# Shaping a minibinder for the PH domain of MRCK gamma

The target is the pleckstrin homology (PH) domain of the human serine/threonine-protein kinase MRCK gamma. The site addressed here spans several beta strands and their neighbouring loops.

Target sequence: GTAYEGFLSVPRPSGVRRGWQRVFAALSDSRLLLFDAPDLRLSPPSGALLQVLDLRDPQFSATPVLASDVIHAQSRDLPRIFRVTTSQLAVPPTTCTVLLLAESEGERERWLQVLGELQR

The binder is a helical miniprotein of 80 residues that starts as: NAEDEAGFGYSTEEVERQYLNQIAALISQARGRPELYEEAKRMLREFRRKMKEAKTDEEYDAIFEEFQERMSRVRRELFA

Predicted structure:
Amino acid sequence: GTAYEGFLSVPRPSGVRRGWQRVFAALSDSRLLLFDAPDLRLSPPSGALLQVLDLRDPQFSATPVLASDVIHAQSRDLPRIFRVTTSQLAVPPTTCTVLLLAESEGERERWLQVLGELQR
Amino acid sequence: NAEDEAGFGYSTEEVERQYLNQIAALISQARGRPELYEEAKRMLREFRRKMKEAKTDEEYDAIFEEFQERMSRVRRELFA
């Protein structure tokens, strides 16, 4: 079942409308699933599954960010940003990092707490 | 709307690299699923070709949209 869930934002890809896009994040079976959620009134997981992060990876980490980590972000957003990093199996192997913007600093702290418990 | 605020985003090159990494991960994750494995390998070849041929921001955006949809379908088969 789902251990935790909520709305977050991820950076938009390059294009006409830069910034953050809203996603629905669900933590289930040691995976972080990110669903597209363009309409806040619609409940996920009806949107596209944008990303799946396997958190059982020993290299998994979830941390706040420094300004130097996110030089393109507005400074007022920094307290709400965190980063999830895992090693993804690839050829060749690579590290996958996702930047996430929480609705508030308190929500960021809650996400970091929940993700940190999985890291143990 | 806070998610539409200007001033943050990845460059096209950064997004391309992220997509290449994501497709490579799908190839690895799909090794036990022959049909998905072959689709992920096709995605890699086609993505590289289309990115090489694209010249405008509109073309890049269309490619990213296409491949996000294709990756999402594979992800749902693997993880949903």

All structures and outcomes here are computed, with nothing measured in a laboratory. Each mutant is built on and compared with the parent sequence, meaning the best design up to that point.

## The binder's N-terminal loop and first helix

The first mutant combines p.Asp4Ala, p.Tyr10Asp and p.Phe79Asp. In the parent sequence, Asp4 grazes target Arg12, Arg18 and Trp20, Tyr10 rests on target Pro11, and Phe79 lies against target Arg31 and Val52. This mutant is expected to be a much weaker binder. It cannot be placed reliably on the target. Trading aromatic rings for small charged groups probably removes useful packing, though no single mutation can be blamed.

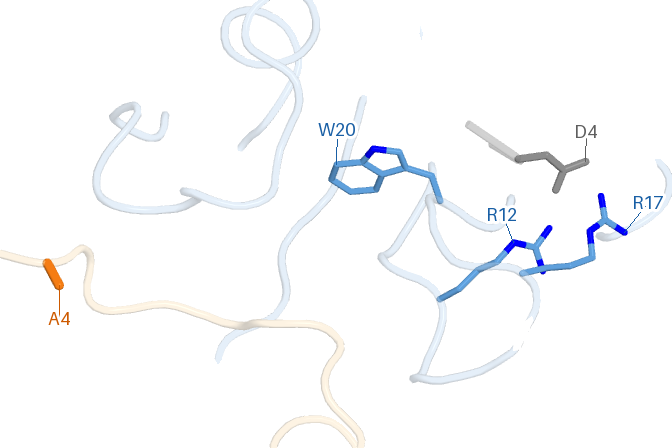
The p.Asp4Ala site, with the mutant laid onto the parent's pose, shows the old side chain in gray, the new in orange, and target Arg12, Arg17 and Trp20 in blue. Here and below, any dashes link polar atoms that lie close in one sampled model; some don't hold up in repeat predictions, and the text doesn't count them.

Next come p.Glu5Ala, p.Asn21Trp and p.Phe79His. Binder Glu5 forms a salt bridge with target Arg76, Asn21 brushes target Thr94, and Phe79 covers target Arg31 and Val52. The prediction is a weaker binder, again with an uncertain position on the target. The lost charge, the bulky tryptophan or the more polar histidine could each contribute.

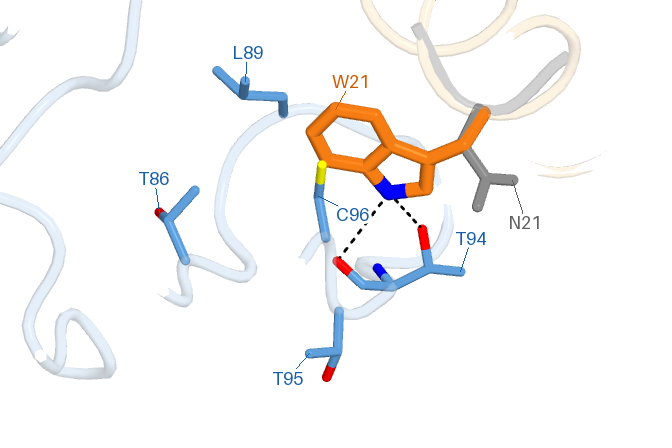
The mutation p.Asn21Trp is shown with target Thr86, Leu89, Thr94, Thr95 and Cys96.

The mutation p.Thr12Pro replaces a threonine that hydrogen bonds to target Ser14. The result is expected to be a stronger binder and becomes the parent sequence. Pro12 now packs against that serine, and binder Ser28 gains contact with target Ala90. Proline is well tolerated at the start of a helix, and nonpolar contact may serve this spot better than a hydroxyl group does.

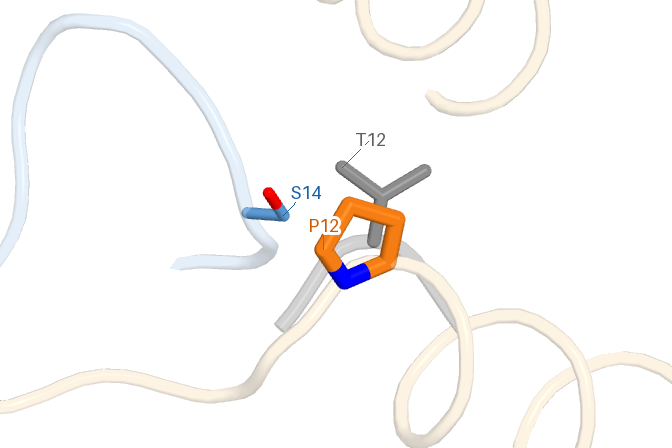
The mutation p.Thr12Pro is shown beside target Ser14.

Farther along the first helix, p.Ser28Ile alters a serine that touches target Ala90 and hydrogen bonds to the backbone of target Val91. A weaker binder is expected. Isoleucine keeps the Ala90 contact but has no hydroxyl for the bond, which is the likely cost. Binder Asp61 also loses contact with target Gly15.

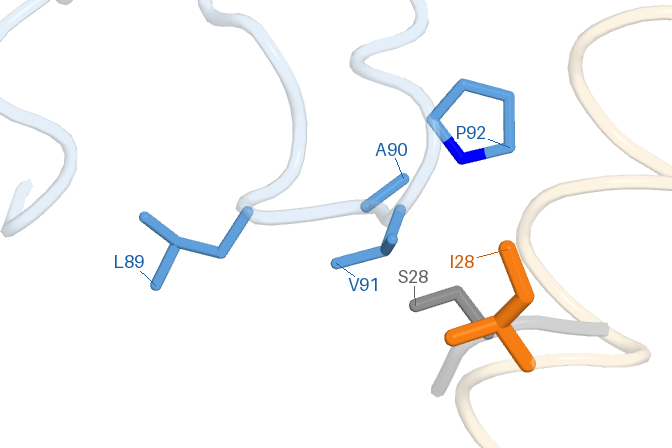
The mutation p.Ser28Ile is shown with target Leu89, Ala90, Val91 and Pro92.

With p.Asn21Asp, an amide resting on target Thr94 becomes a carboxylate. This mutant is also expected to bind more weakly. Asp21 still meets that threonine, and binder Gln29 even gains a hydrogen bond to target Gln88, so the contacts do not explain the result. One possibility is that a charge is costly to draw out of water here.

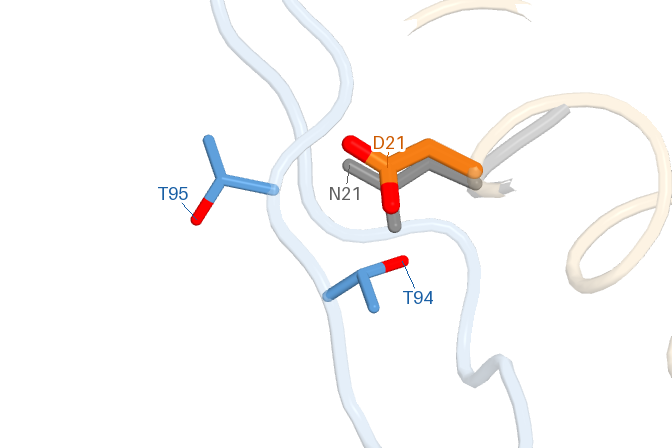
The mutation p.Asn21Asp is shown next to target Thr94 and Thr95.

## The binder's C-terminus and the target's Pro13 loop

At the binder's C-terminus, p.Ala80Leu changes an alanine that has no lasting contact with the target. The mutant is expected to be a stronger binder, and Leu80 is carried forward. The leucine reaches target Phe35, Pro44 and Leu49, while binder Arg76 gives up its contact with Phe35. The longer side chain probably helps by covering a hydrophobic patch beyond alanine's reach.

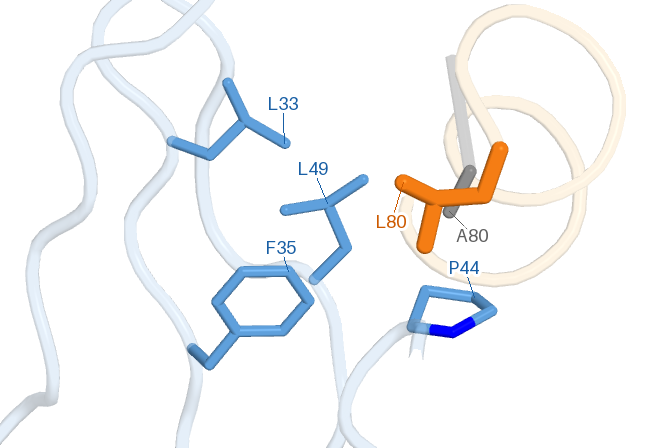
The mutation p.Ala80Leu is shown with target Leu33, Phe35, Pro44 and Leu49.

Another mutant joins p.Ala6Gly, p.Val15Ser and p.Ala25Gly. Beforehand, Ala6 skims target Arg18 and Gly19, Val15 sits on target Pro13, and Ala25 leans on target Gln88. A much stronger binder is expected, so all three enter the parent sequence. Ser15 keeps the proline contact and adds a hydrogen bond to the backbone of target Ser14. Gly6 stays peripheral, and Gly25 only grazes target Gln88 and Ala90.

Elsewhere, the backbone of binder Asn21 bonds to target Gln88, binder Arg31 bonds to the backbone of target Val91, and binder Asp57 meets target Gly15. The serine's new bond may help, and Gly25 may let the helix settle closer, but their effects cannot be separated.

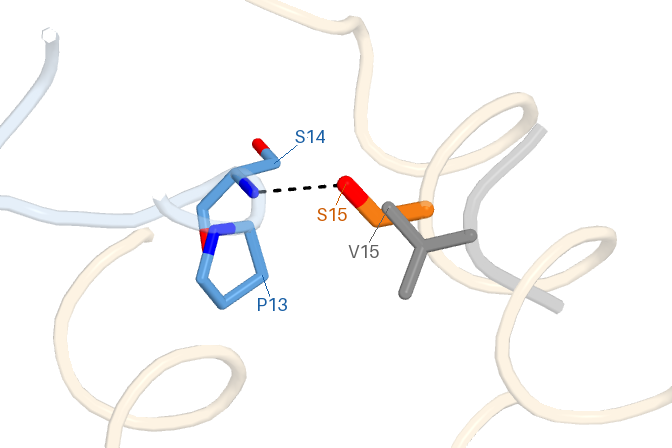
The mutation p.Val15Ser is shown beside target Pro13 and Ser14.

## The target's Leu49 strand and the surrounding loops

In the third helix, p.Arg75Tyr replaces an arginine that lies along target Leu49, Leu50 and Gln51 and hydrogen bonds to the backbone of both leucines. This is expected to give a far weaker binder. Tyrosine extends the packing to target Val52 but makes neither bond. Binder Asn21, Ser28 and Gln29 also lose hydrogen bonds, although Gln22 and Ser28 form new ones. Packing apparently cannot replace arginine's hold on the strand's backbone.

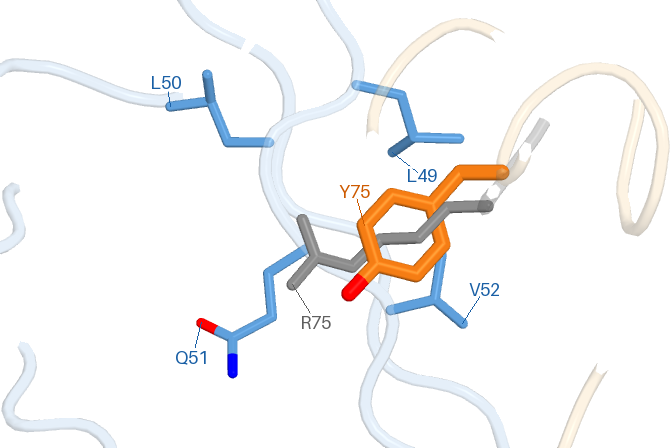
The mutation p.Arg75Tyr is shown along target Leu49, Leu50, Gln51 and Val52.

The mutations p.Phe8Ser, p.Gln22Tyr and p.Leu80Trp arrive together. Binder Phe8 nestles among target Pro11, Gly19, Trp20, His72, Ala73 and Leu99, pairing its backbone with that of Gly19. Gln22 lightly touches target Leu50, Gln51, Gln88 and Cys96, and Leu80 covers its hydrophobic patch. The mutant is expected to be a much weaker binder. Ser8 retains only a faint contact with target His72, Tyr22 rests on target Gln51, and Trp80 keeps just target Pro44. Emptying the phenylalanine's pocket is a plausible cause, though the other mutations may share the blame.

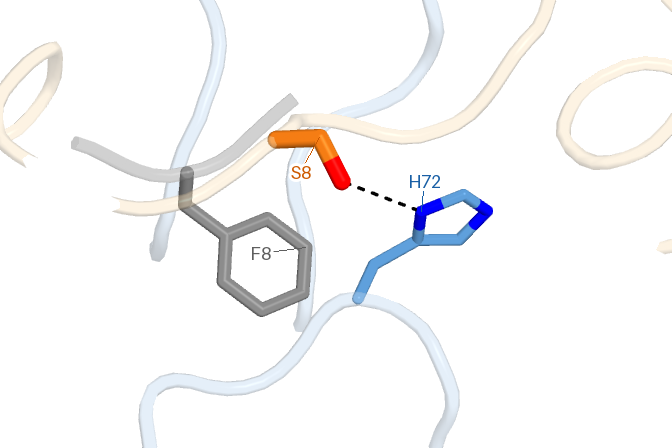
The p.Phe8Ser site is shown near target His72, with the parent laid onto the mutant's pose.

Now consider p.Pro12Val, p.Ala24Ser and p.Gln29Asn. Binder Pro12 contacts target Ser14, Ala24 brushes target Thr94, and Gln29 bonds to the backbone of target Gln88. Predicted binding is about the same, and the parent sequence stays. Each replacement preserves its predecessor's contact, which probably explains the tolerance. The backbones of binder Val12 and Phe79 add bonds to target Ser14 and Arg31, respectively, without evident benefit.

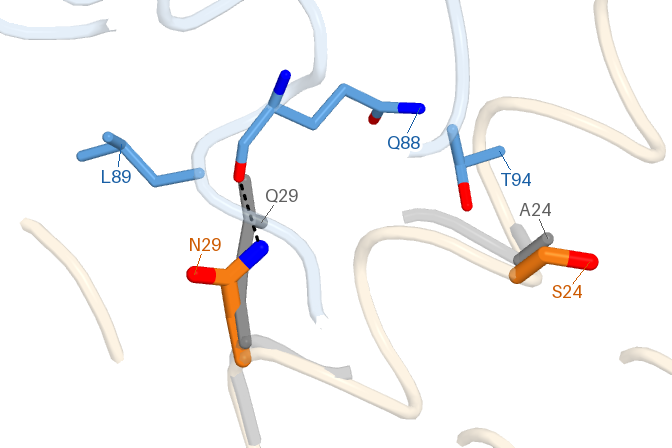
The mutations p.Gln29Asn and p.Ala24Ser are shown with target Gln88, Leu89 and Thr94.

A further mutant combines p.Asn21Asp with p.Asp57Glu and p.Ser72Val. In the parent sequence, Asn21 touches target Thr94 and bonds through its backbone to target Gln88, while Asp57 meets target Gly15 and Val16. Ser72 sits against target Ala48 and Leu49, bonding to the latter's backbone. A far weaker binder is expected. Asp21 loses its bond, Glu57 keeps only target Val16, and Val72 contacts target Ala48 and Leu50 with no hydrogen bond. Since p.Asn21Asp is unfavorable alone in an earlier parent, it probably contributes, perhaps compounded by the missing serine hydroxyl.

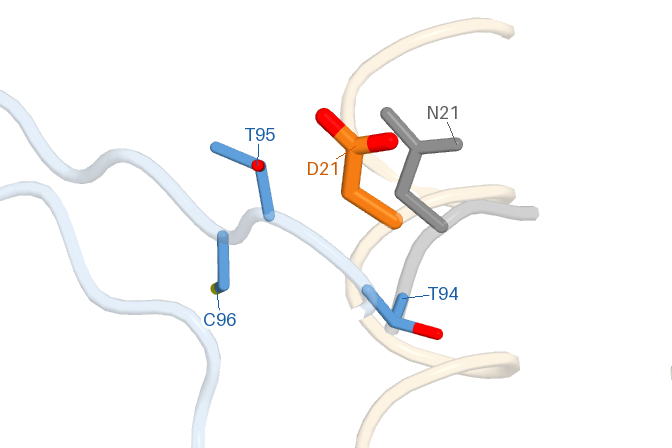
The mutation p.Asn21Asp is shown with target Thr94, Thr95 and Cys96.

## The binder's N-terminal loop and third helix

The mutation p.Ala2Val affects a residue with no persistent target contact. The mutant is expected to be an equivalent binder and is not kept. Valine finds no steady partner either, suggesting that this position lies outside the interface.

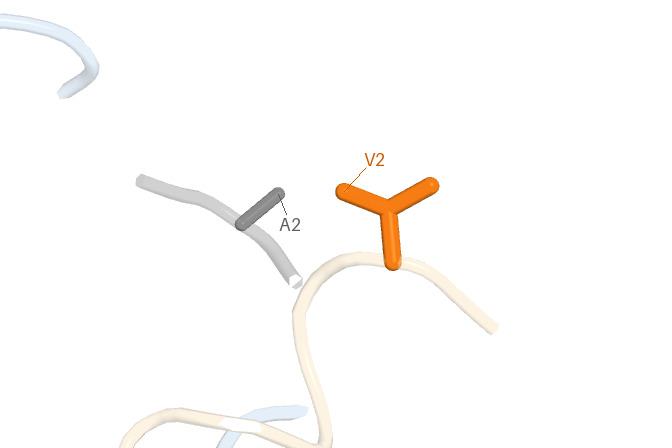
The p.Ala2Val site is shown with the parent laid onto the mutant's pose and no target residue near enough to draw.

In p.Gly9Glu, a side chain is added to a glycine whose backbone bonds to target His72. Expected binding is essentially unchanged, so Gly9 remains. Glu9 preserves the bond and forms a salt bridge with target Arg18, while binder Arg76 loses contact with target Ser46. The new charge pair may gain little because water competes for both partners.

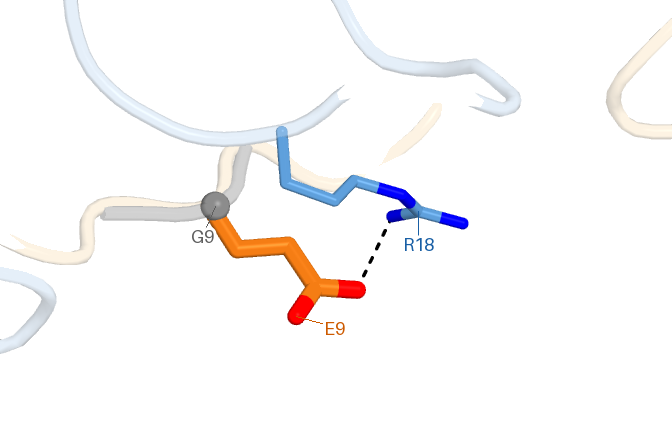
The mutation p.Gly9Glu is shown beside target Arg18.

The mutation p.Arg75Met returns to the arginine bonded to the backbone of target Leu49 and Leu50. This mutant is expected to be a much weaker binder. Methionine lies along target Leu49 through Val52 without those bonds, and binder Ser28 and Gln29 lose theirs as well. As with tyrosine, the likely shortfall is the loss of arginine's hydrogen bonds to the strand.

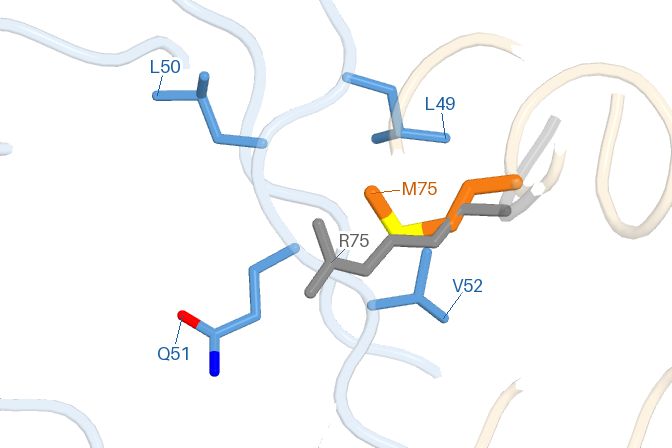
The mutation p.Arg75Met is shown along target Leu49, Leu50, Gln51 and Val52.

With p.Phe79Tyr, a hydroxyl is added to the ring lying against target Arg31 and Val52. A comparable binder is expected, and the parent sequence is retained. Tyrosine keeps both contacts, suggesting that the shared ring is what matters.

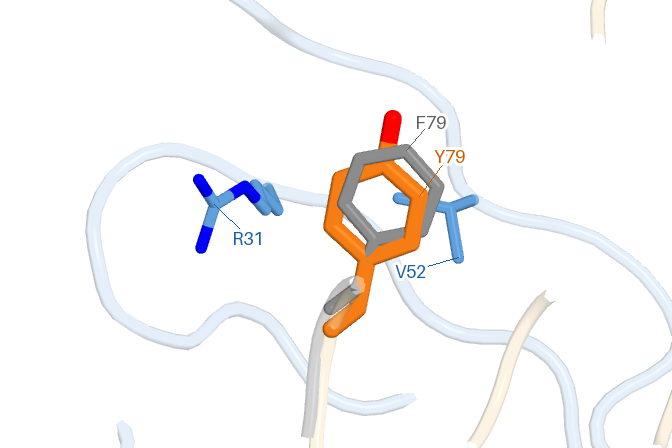
The mutation p.Phe79Tyr is shown with target Arg31 and Val52.

The mutation p.Asp4Glu lengthens a side chain that just reaches target Gln74. The mutant is expected to bind about as well as its parent and is set aside. Glu4 grazes target Arg18 instead, and both contacts are probably too marginal to matter.

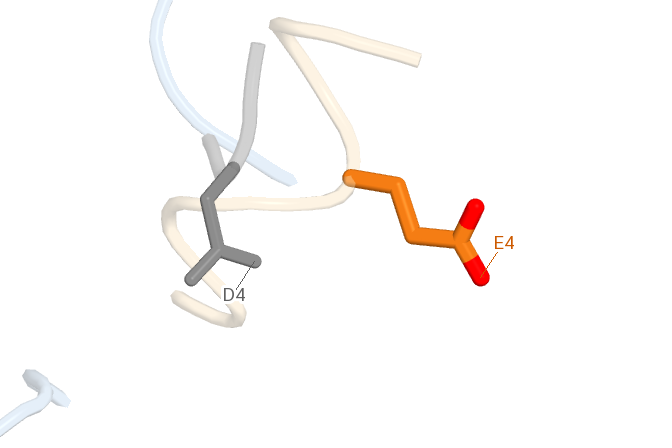
The p.Asp4Glu site is shown with the parent laid onto the mutant's pose and no target residue within drawing range.

## The whole interface

The best design carries p.Ala6Gly, p.Thr12Pro, p.Val15Ser, p.Ala25Gly and p.Ala80Leu. Its interface is modelled with confidence, and it is expected to be a much stronger binder than the starting design.

Its sequence is: NAEDEGGFGYSPEESERQYLNQIAGLISQARGRPELYEEAKRMLREFRRKMKEAKTDEEYDAIFEEFQERMSRVRRELFL

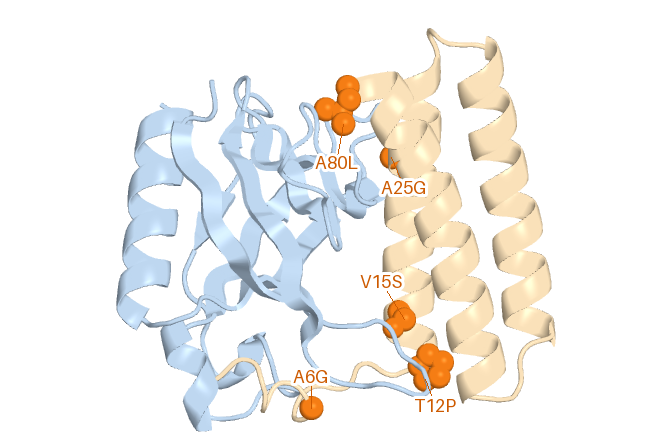
The whole complex shows the target in pale blue and the binder in pale orange, with side chains that differ from the start as orange spheres.

The predictions favor a binder that combines hydrophobic contacts with hydrogen bonds to the target's backbone. Binder Phe8 fills the pocket around target Pro11 and Trp20, with binder Tyr10 alongside, although neither is tested alone. At the other end, phenylalanine or tyrosine suits binder position 79, and leucine at 80 covers target Phe35, Pro44 and Leu49.

Among the binder's polar residues, the clearest preference is for Arg75, which bonds to the target's strand, followed by Ser28. Serines at 15 and 72 also reach the target's backbone, though their support, like that for glycines at 6 and 25, comes from combined mutations. Proline is favored over threonine at 12, where valine also appears tolerated.

The predictions disfavor trading the backbone-directed bonds of binder Arg75 or Ser28 for hydrophobic bulk, placing aspartate at 21 and, less certainly, replacing the interface aromatics with small polar residues. The substitutions tried singly at binder positions 2, 4 and 9 offer no expected gain, even when one adds a salt bridge.